Designing a minibinder against a rotifer SGNH esterase domain protein

The target was the SGNH hydrolase-type esterase domain-containing protein from Rotaria sp. Silwood2.

Target sequence, possibly a single domain: MKSKIIWLSNAPINNSKGSNLSRVLSRTNPLTVSKAQQYNIHTLDLYAKMKDYMELHSNDGVHWTPQGQRMITKFLIDL

Starting minibinder: LSEKDFELLLRLVRRWQASGGLGGPIVPDTPLPKEIDKRVVVPPEEAARFLKSAYDDLMEMVKSGDLSEEEKRIVEKEAEEVRKAYEEVIKAMQ

Every structure and binding outcome described here was computed rather than measured.

The first design, the binder variant E7Y, was predicted to bind about as strongly as the start. E7 in helix 1 had formed a salt bridge with target R70, whereas tyrosine found no steady partner. Binder Q17 gained contact with target Q69. The bridge appeared dispensable, and the start remained the incumbent, the best design so far.

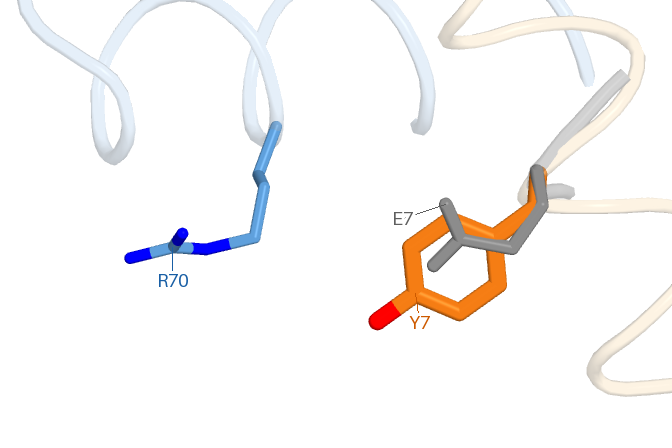
E7Y beside target R70, with the old side chain in gray, the new one in orange and target residues in blue. Throughout, dashed lines are the polar contacts of just the one model drawn; the discussion ignores those that don't recur across predictions.

Predicted binding after L51K was reduced. L51 in helix 3 had rested against target I5, which lysine only grazed. A charged side chain was probably a poor substitute for leucine against this nonpolar strand residue, and the mutation was dropped.

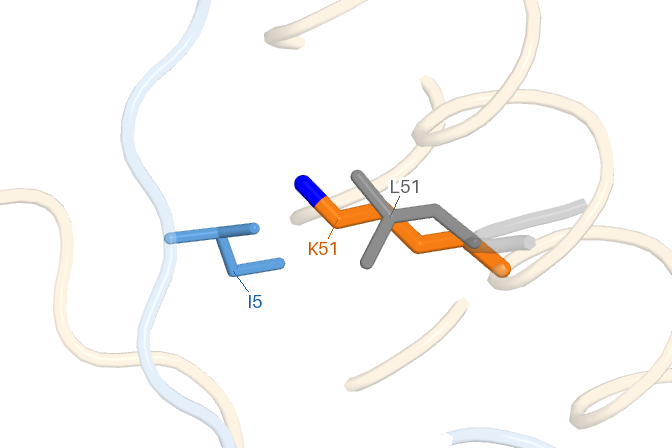
L51K with target I5.

With F6W, the binder was computed to bind about as well as the incumbent. F6 in helix 1 had lain across target R70, T73, K74 and I77, and tryptophan kept all but R70. This face of the target helix seemed to accept a larger ring without rewarding it, so F6 stayed.

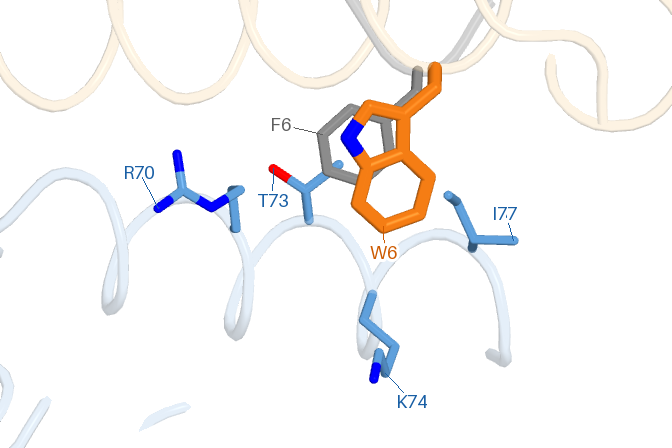
F6W with target R70, T73, K74 and I77.

The prediction for G24A was stronger binding. This residue in strand 1 kept its backbone hydrogen bond with target L8 and gained no partner. Elsewhere, binder L9, W16 and V41 reached target L76, A11 and K4, respectively, while binder F6 and G23 lost target K74 and N10. Alanine restricts the backbone more than glycine and may have steadied the strand. This design became the incumbent.

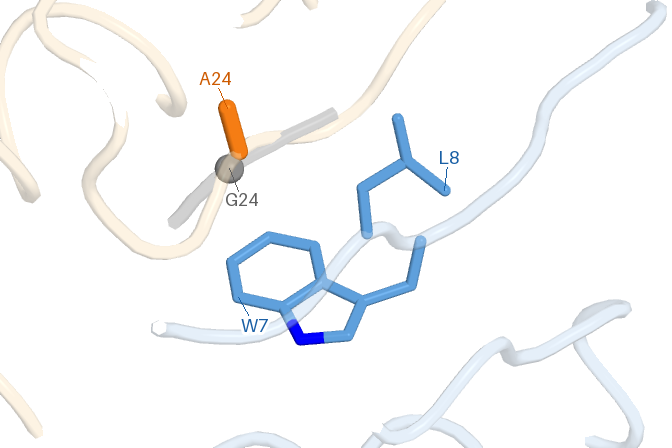
G24A with target W7 and L8.

Against the incumbent, V13L+D37E+E70Q lost on predicted binding. In helix 1, L13 kept target Q69 and I72 but lost T73. E37 in helix 2 preserved the salt bridge to target K4, and Q70 in helix 4 hydrogen-bonded to target N20. Binder W16, however, lost target A11, W64 and I72. The larger leucine may have displaced this neighbour a helical turn away, though its effect was not isolated. None of these mutations was kept.

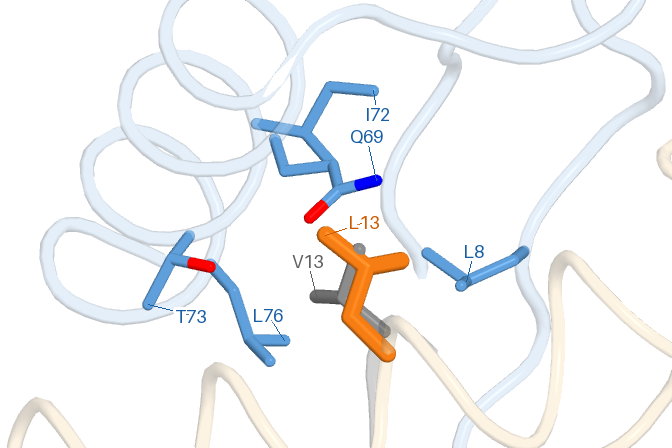
V13L with target L8, Q69, I72, T73 and L76.

The R39I variant was predicted to bind far less strongly. R39 in helix 2 had leaned on target H42 and hydrogen-bonded to the backbone of target L79. Isoleucine touched both but could not supply that bond, and binder V40 also lost target H42. Nonpolar contact apparently could not replace the polar anchor, so R39 stayed.

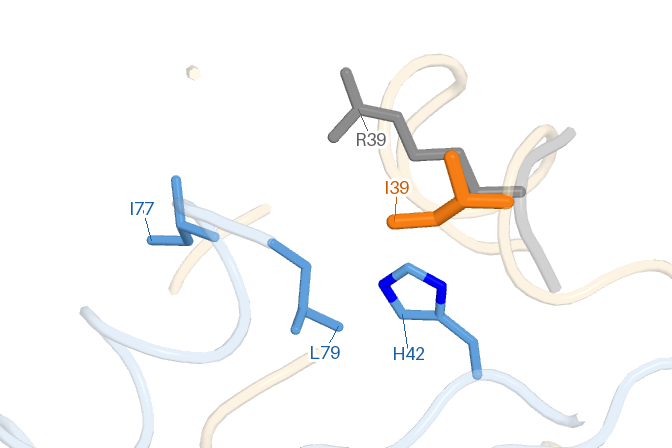
R39I with target H42, I77 and L79.

Modelled binding after E46D was essentially unchanged. Both glutamate and the shorter aspartate only brushed target Y39 from helix 3, suggesting that neither acid contributed much there. The incumbent stood.

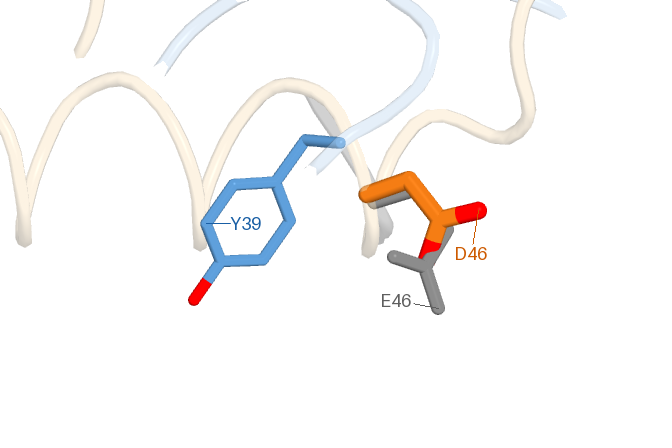
E46D with target Y39.

With I36N, the binder was computed to bind more weakly than the incumbent. I36 in helix 2 had sat against target I77, while asparagine made no lasting target contact. Its polar amide probably suited that hydrophobic neighbour poorly, and I36 was retained.

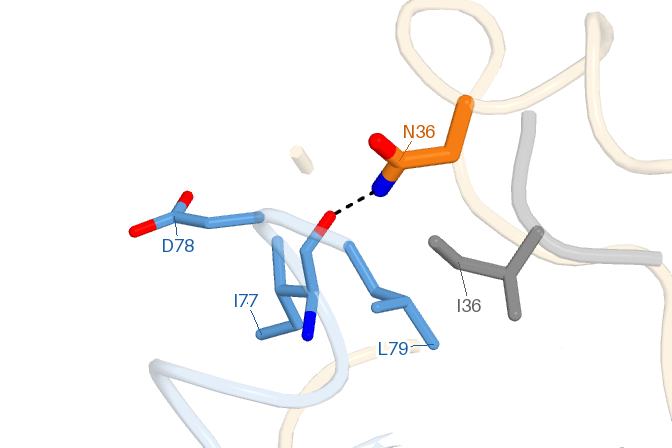
I36N with target I77, D78 and L79, the old binder laid onto the new pose.

On its prediction, W16D+I26Y+L51M made binding much weaker. W16 in helix 1 had nestled among target L8, A11, L46, W64 and I72, of which aspartate reached only L8. In strand 1, Y26 kept the backbone bond to target I6 but lost isoleucine's contact with target L8. M51 still met target I5, as leucine had. Replacing a large ring with a small charge in a hydrophobic pocket was a plausible cause, but the mutations were not separated. All were discarded.

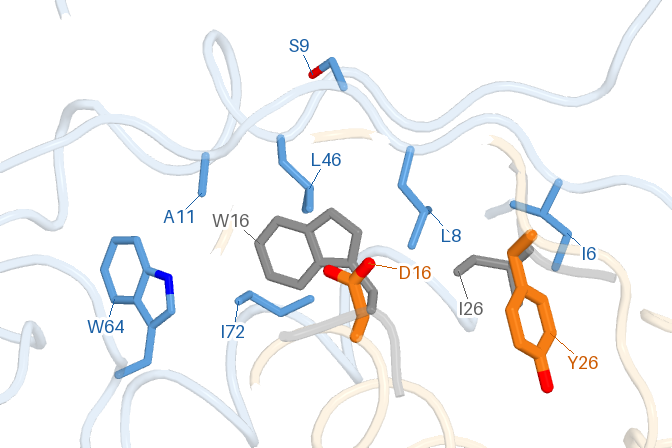
W16D and I26Y with target I6, L8, S9, A11, L46, W64 and I72.

Against the incumbent, R49K+A54E+E78T roughly tied on predicted binding. In helix 3, K49 kept arginine's contact with target Y39. Where A54 had only skirted target K35, E54 formed a salt bridge with it, touched target W7 and hydrogen-bonded to target T32. T78 in helix 4 gave up glutamate's faint contacts. Meanwhile, binder F50, D57 and L58 lost target I5, L31 and T28, respectively. The gains and losses may have cancelled, and the incumbent stayed.

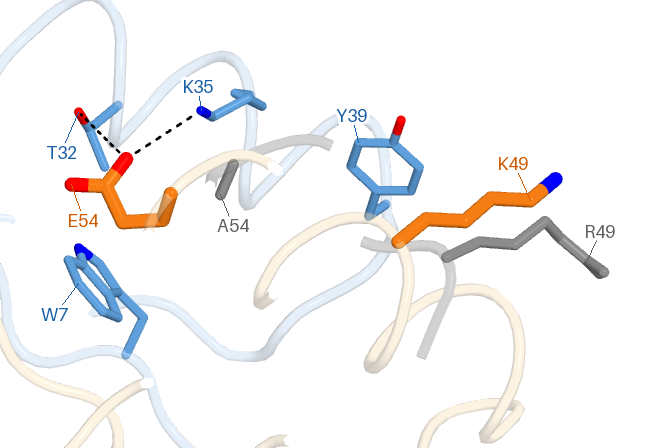
A54E and R49K with target W7, T32, K35 and Y39.

The V75Y variant was predicted to bind less strongly. V75 in helix 4 had lightly touched target V24 and T28. Tyrosine made fuller contact with target V24, but binder L58 lost target T28 and T32, and binder M61 also lost target T28. The bulky ring probably gained its contact at the expense of helix 3, and it was not kept.

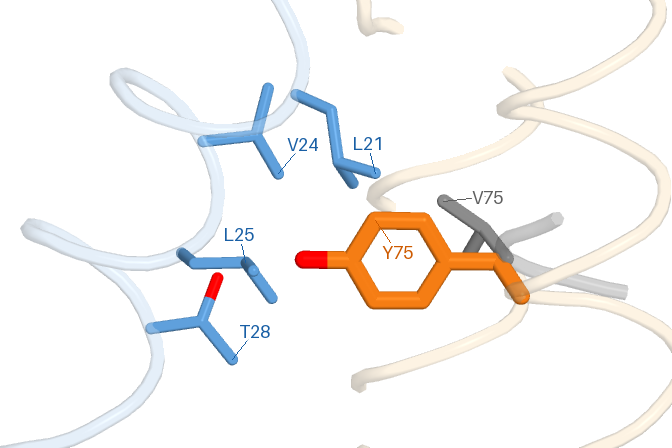
V75Y with target L21, V24, L25 and T28, the old binder laid onto the new pose.

Computed binding after R14Q+P25I+I26V was sharply reduced. Q14 in helix 1 preserved the hydrogen bond to target Q69, but strand 1 changed register. P25 had lain against target I5 and W7; I25 instead took over the former role of I26, bonding to the backbone of target I6 and touching target L8. V26 was left grazing target K4 and I5, and binder W16 lost target A11, W64 and I72. The slipped strand may have disturbed that pocket. The design was dropped.

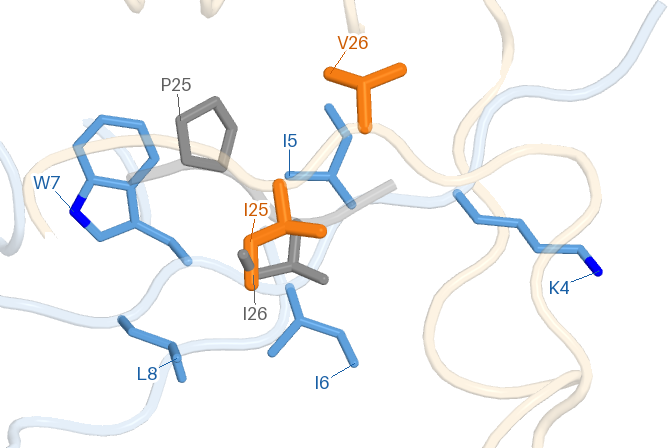
P25I and I26V with target K4, I5, I6, W7 and L8.

With P25V alone, the binder was computed to bind far more weakly than the incumbent. Valine still touched target I5 and W7, so its own contacts did not explain the result. Further away, binder W16 lost target A11 and W64, and binder V41 lost target K4. Proline's rigid ring may have held a backbone shape that neither valine nor, earlier, isoleucine could maintain. P25 stayed.

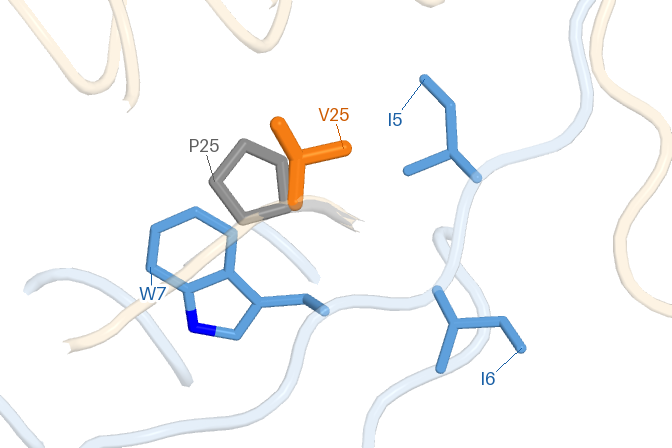
P25V with target I5, I6 and W7.

The prediction for I26P+V40L+R49Y was much weaker binding. P26 retained a backbone bond to target I6 but exchanged contact with target L8 for I5. L40 in helix 2 kept its backbone bond to target I5 and pressed against that residue, while losing target H42. Y49 still met target Y39. Nearby, binder A24 lost its backbone bond to target L8. Proline lacks an amide hydrogen and could have distorted the strand pairing, although the other mutations may have contributed. The incumbent stood.

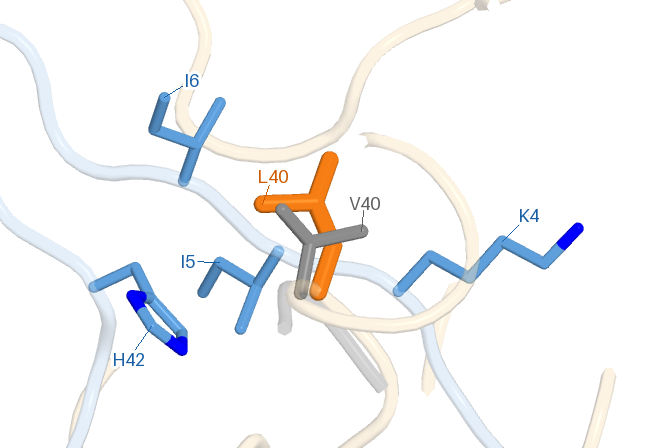
V40L with target K4, I5, I6 and H42.

Against the incumbent, L9T+I26F+L51W lost on modelled binding. T9 in helix 1 kept target L76 and I77 and added T73, while W51 remained against target I5. F26 kept its backbone bond, but its side chain met target I6 instead of L8. Binder W16 again lost target A11, W64 and I72. Every replacement of I26 had thus lost target L8, hinting that isoleucine fitted best, though none was tested alone. These mutations were discarded.

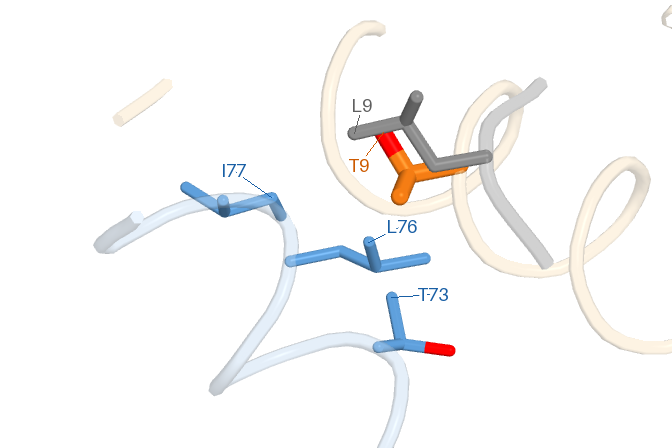
L9T with target T73, L76 and I77.

The E78K variant was predicted to bind far less strongly. E78 in helix 4 had only skimmed target W7, N10, T28 and T32, whereas lysine settled against all but N10. These fuller contacts did not explain the loss. Since neutral threonine had been tolerated in an earlier combination, adding positive charge near a target helix bearing R27 and K35 may have mattered more than removing the acid. E78 stayed.

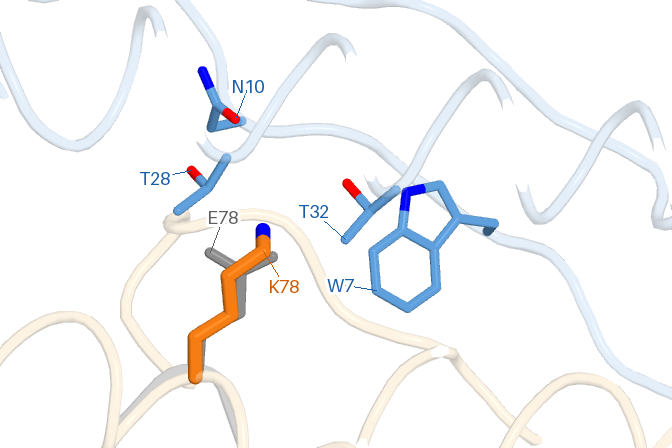
E78K with target W7, N10, T28 and T32.

Predicted binding after L10R+L12Q+V82A was reduced. In helix 1, R10 added a hydrogen bond to leucine's contact with target Q69 and reached target T73, but binder R14 lost its own bond to target Q69. Q12 gave up a faint contact with target I6, and A82 in helix 4 no longer reached target W7. Binder W16 also lost target A11 and W64. The design seemed to have traded one polar bond for another while shedding nonpolar contact, and it was dropped.

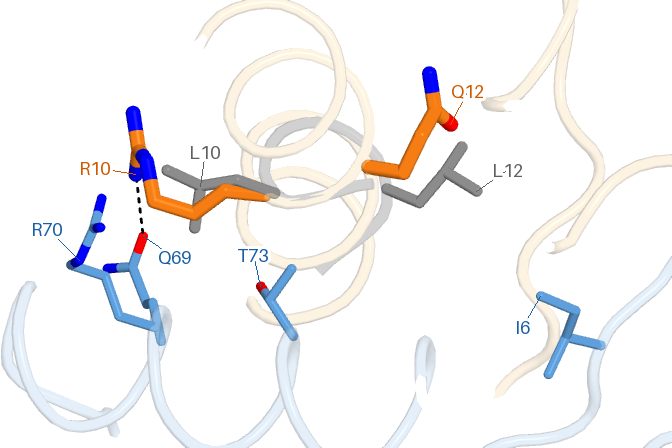
L10R and L12Q with target I6, Q69, R70 and T73.

With P44D+E46V+S53D, the binder was computed to bind more strongly than the incumbent. All three mutations lay in helix 3. D44 kept proline's contacts with target M1 and K2, added a backbone bond to target M1, and hydrogen-bonded to both backbone and side chain of target S3. Unlike proline, aspartate offers a backbone donor and side-chain acceptors. V46 lay against target Y39, which glutamate had only brushed, and D53 moved serine's hydrogen bond from target K35 to Y39 while touching both. Any of these changes could have helped, and together they were carried into the new incumbent.

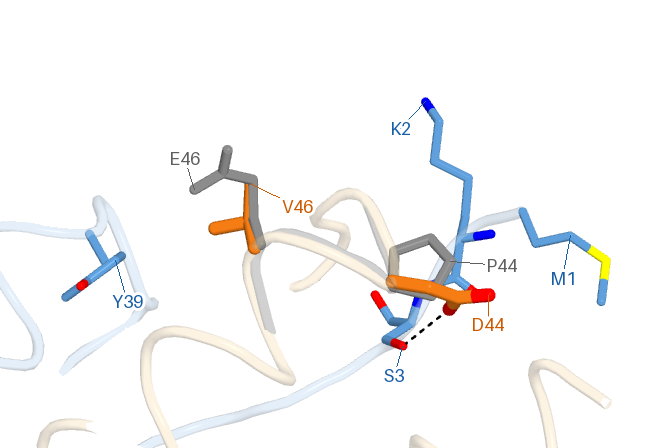
P44D and E46V with target M1, K2, S3 and Y39.

On its prediction, P28F made binding weaker. P28, in the loop after strand 1, had touched target K4. Phenylalanine kept that contact, added a backbone bond there and reached target I6. However, binder P25 lost target I5, and binder W16 lost target A11 and a hydrogen bond to the backbone of target S9. The local gain probably unsettled the neighbouring interface, so P28 stayed.

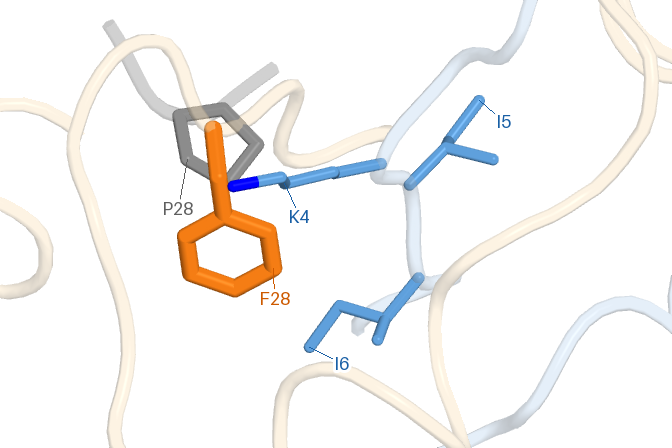
P28F with target K4, I5 and I6.

The best design overall carried G24A+P44D+E46V+S53D. It was predicted to bind far better than the start, and its interface was modelled with confidence.

Final minibinder: LSEKDFELLLRLVRRWQASGGLGAPIVPDTPLPKEIDKRVVVPDEVAARFLKDAYDDLMEMVKSGDLSEEEKRIVEKEAEEVRKAYEEVIKAMQ

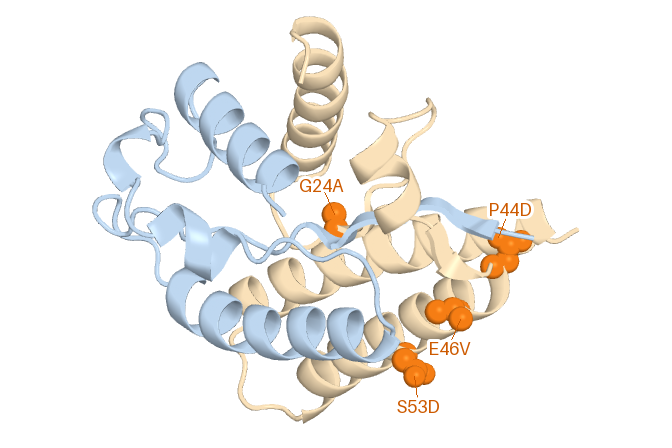
The final complex, with the target in pale blue, the binder in pale orange and side chains that differ from the start as orange spheres.

Taken together, the predictions favored a binder that paired its backbone with the target's N-terminal strand through A24, I26, V40 and V42. They preferred alanine to glycine at binder position 24, proline at 25 and 28 and, less certainly, isoleucine at 26. Around this pairing they favored nonpolar side chains: binder W16 in the pocket of target L8, A11, L46, W64 and I72, binder L51 against target I5, and isoleucine over asparagine at binder position 36. Binder F50 also covered a broad patch but was never varied. The favored polar anchor was binder R39, bonded to the backbone of target L79. As a group, binder D44, V46 and D53 were preferred for engaging the target's N-terminus and Y39.

The predictions disfavored lysine at binder positions 51 and 78, a bulky ring at 75, and most changes that loosened W16 in its pocket. They tolerated the substitutions tried at binder positions 6 and 7, and repeatedly gave no reward for a new contact that came at the expense of established ones nearby.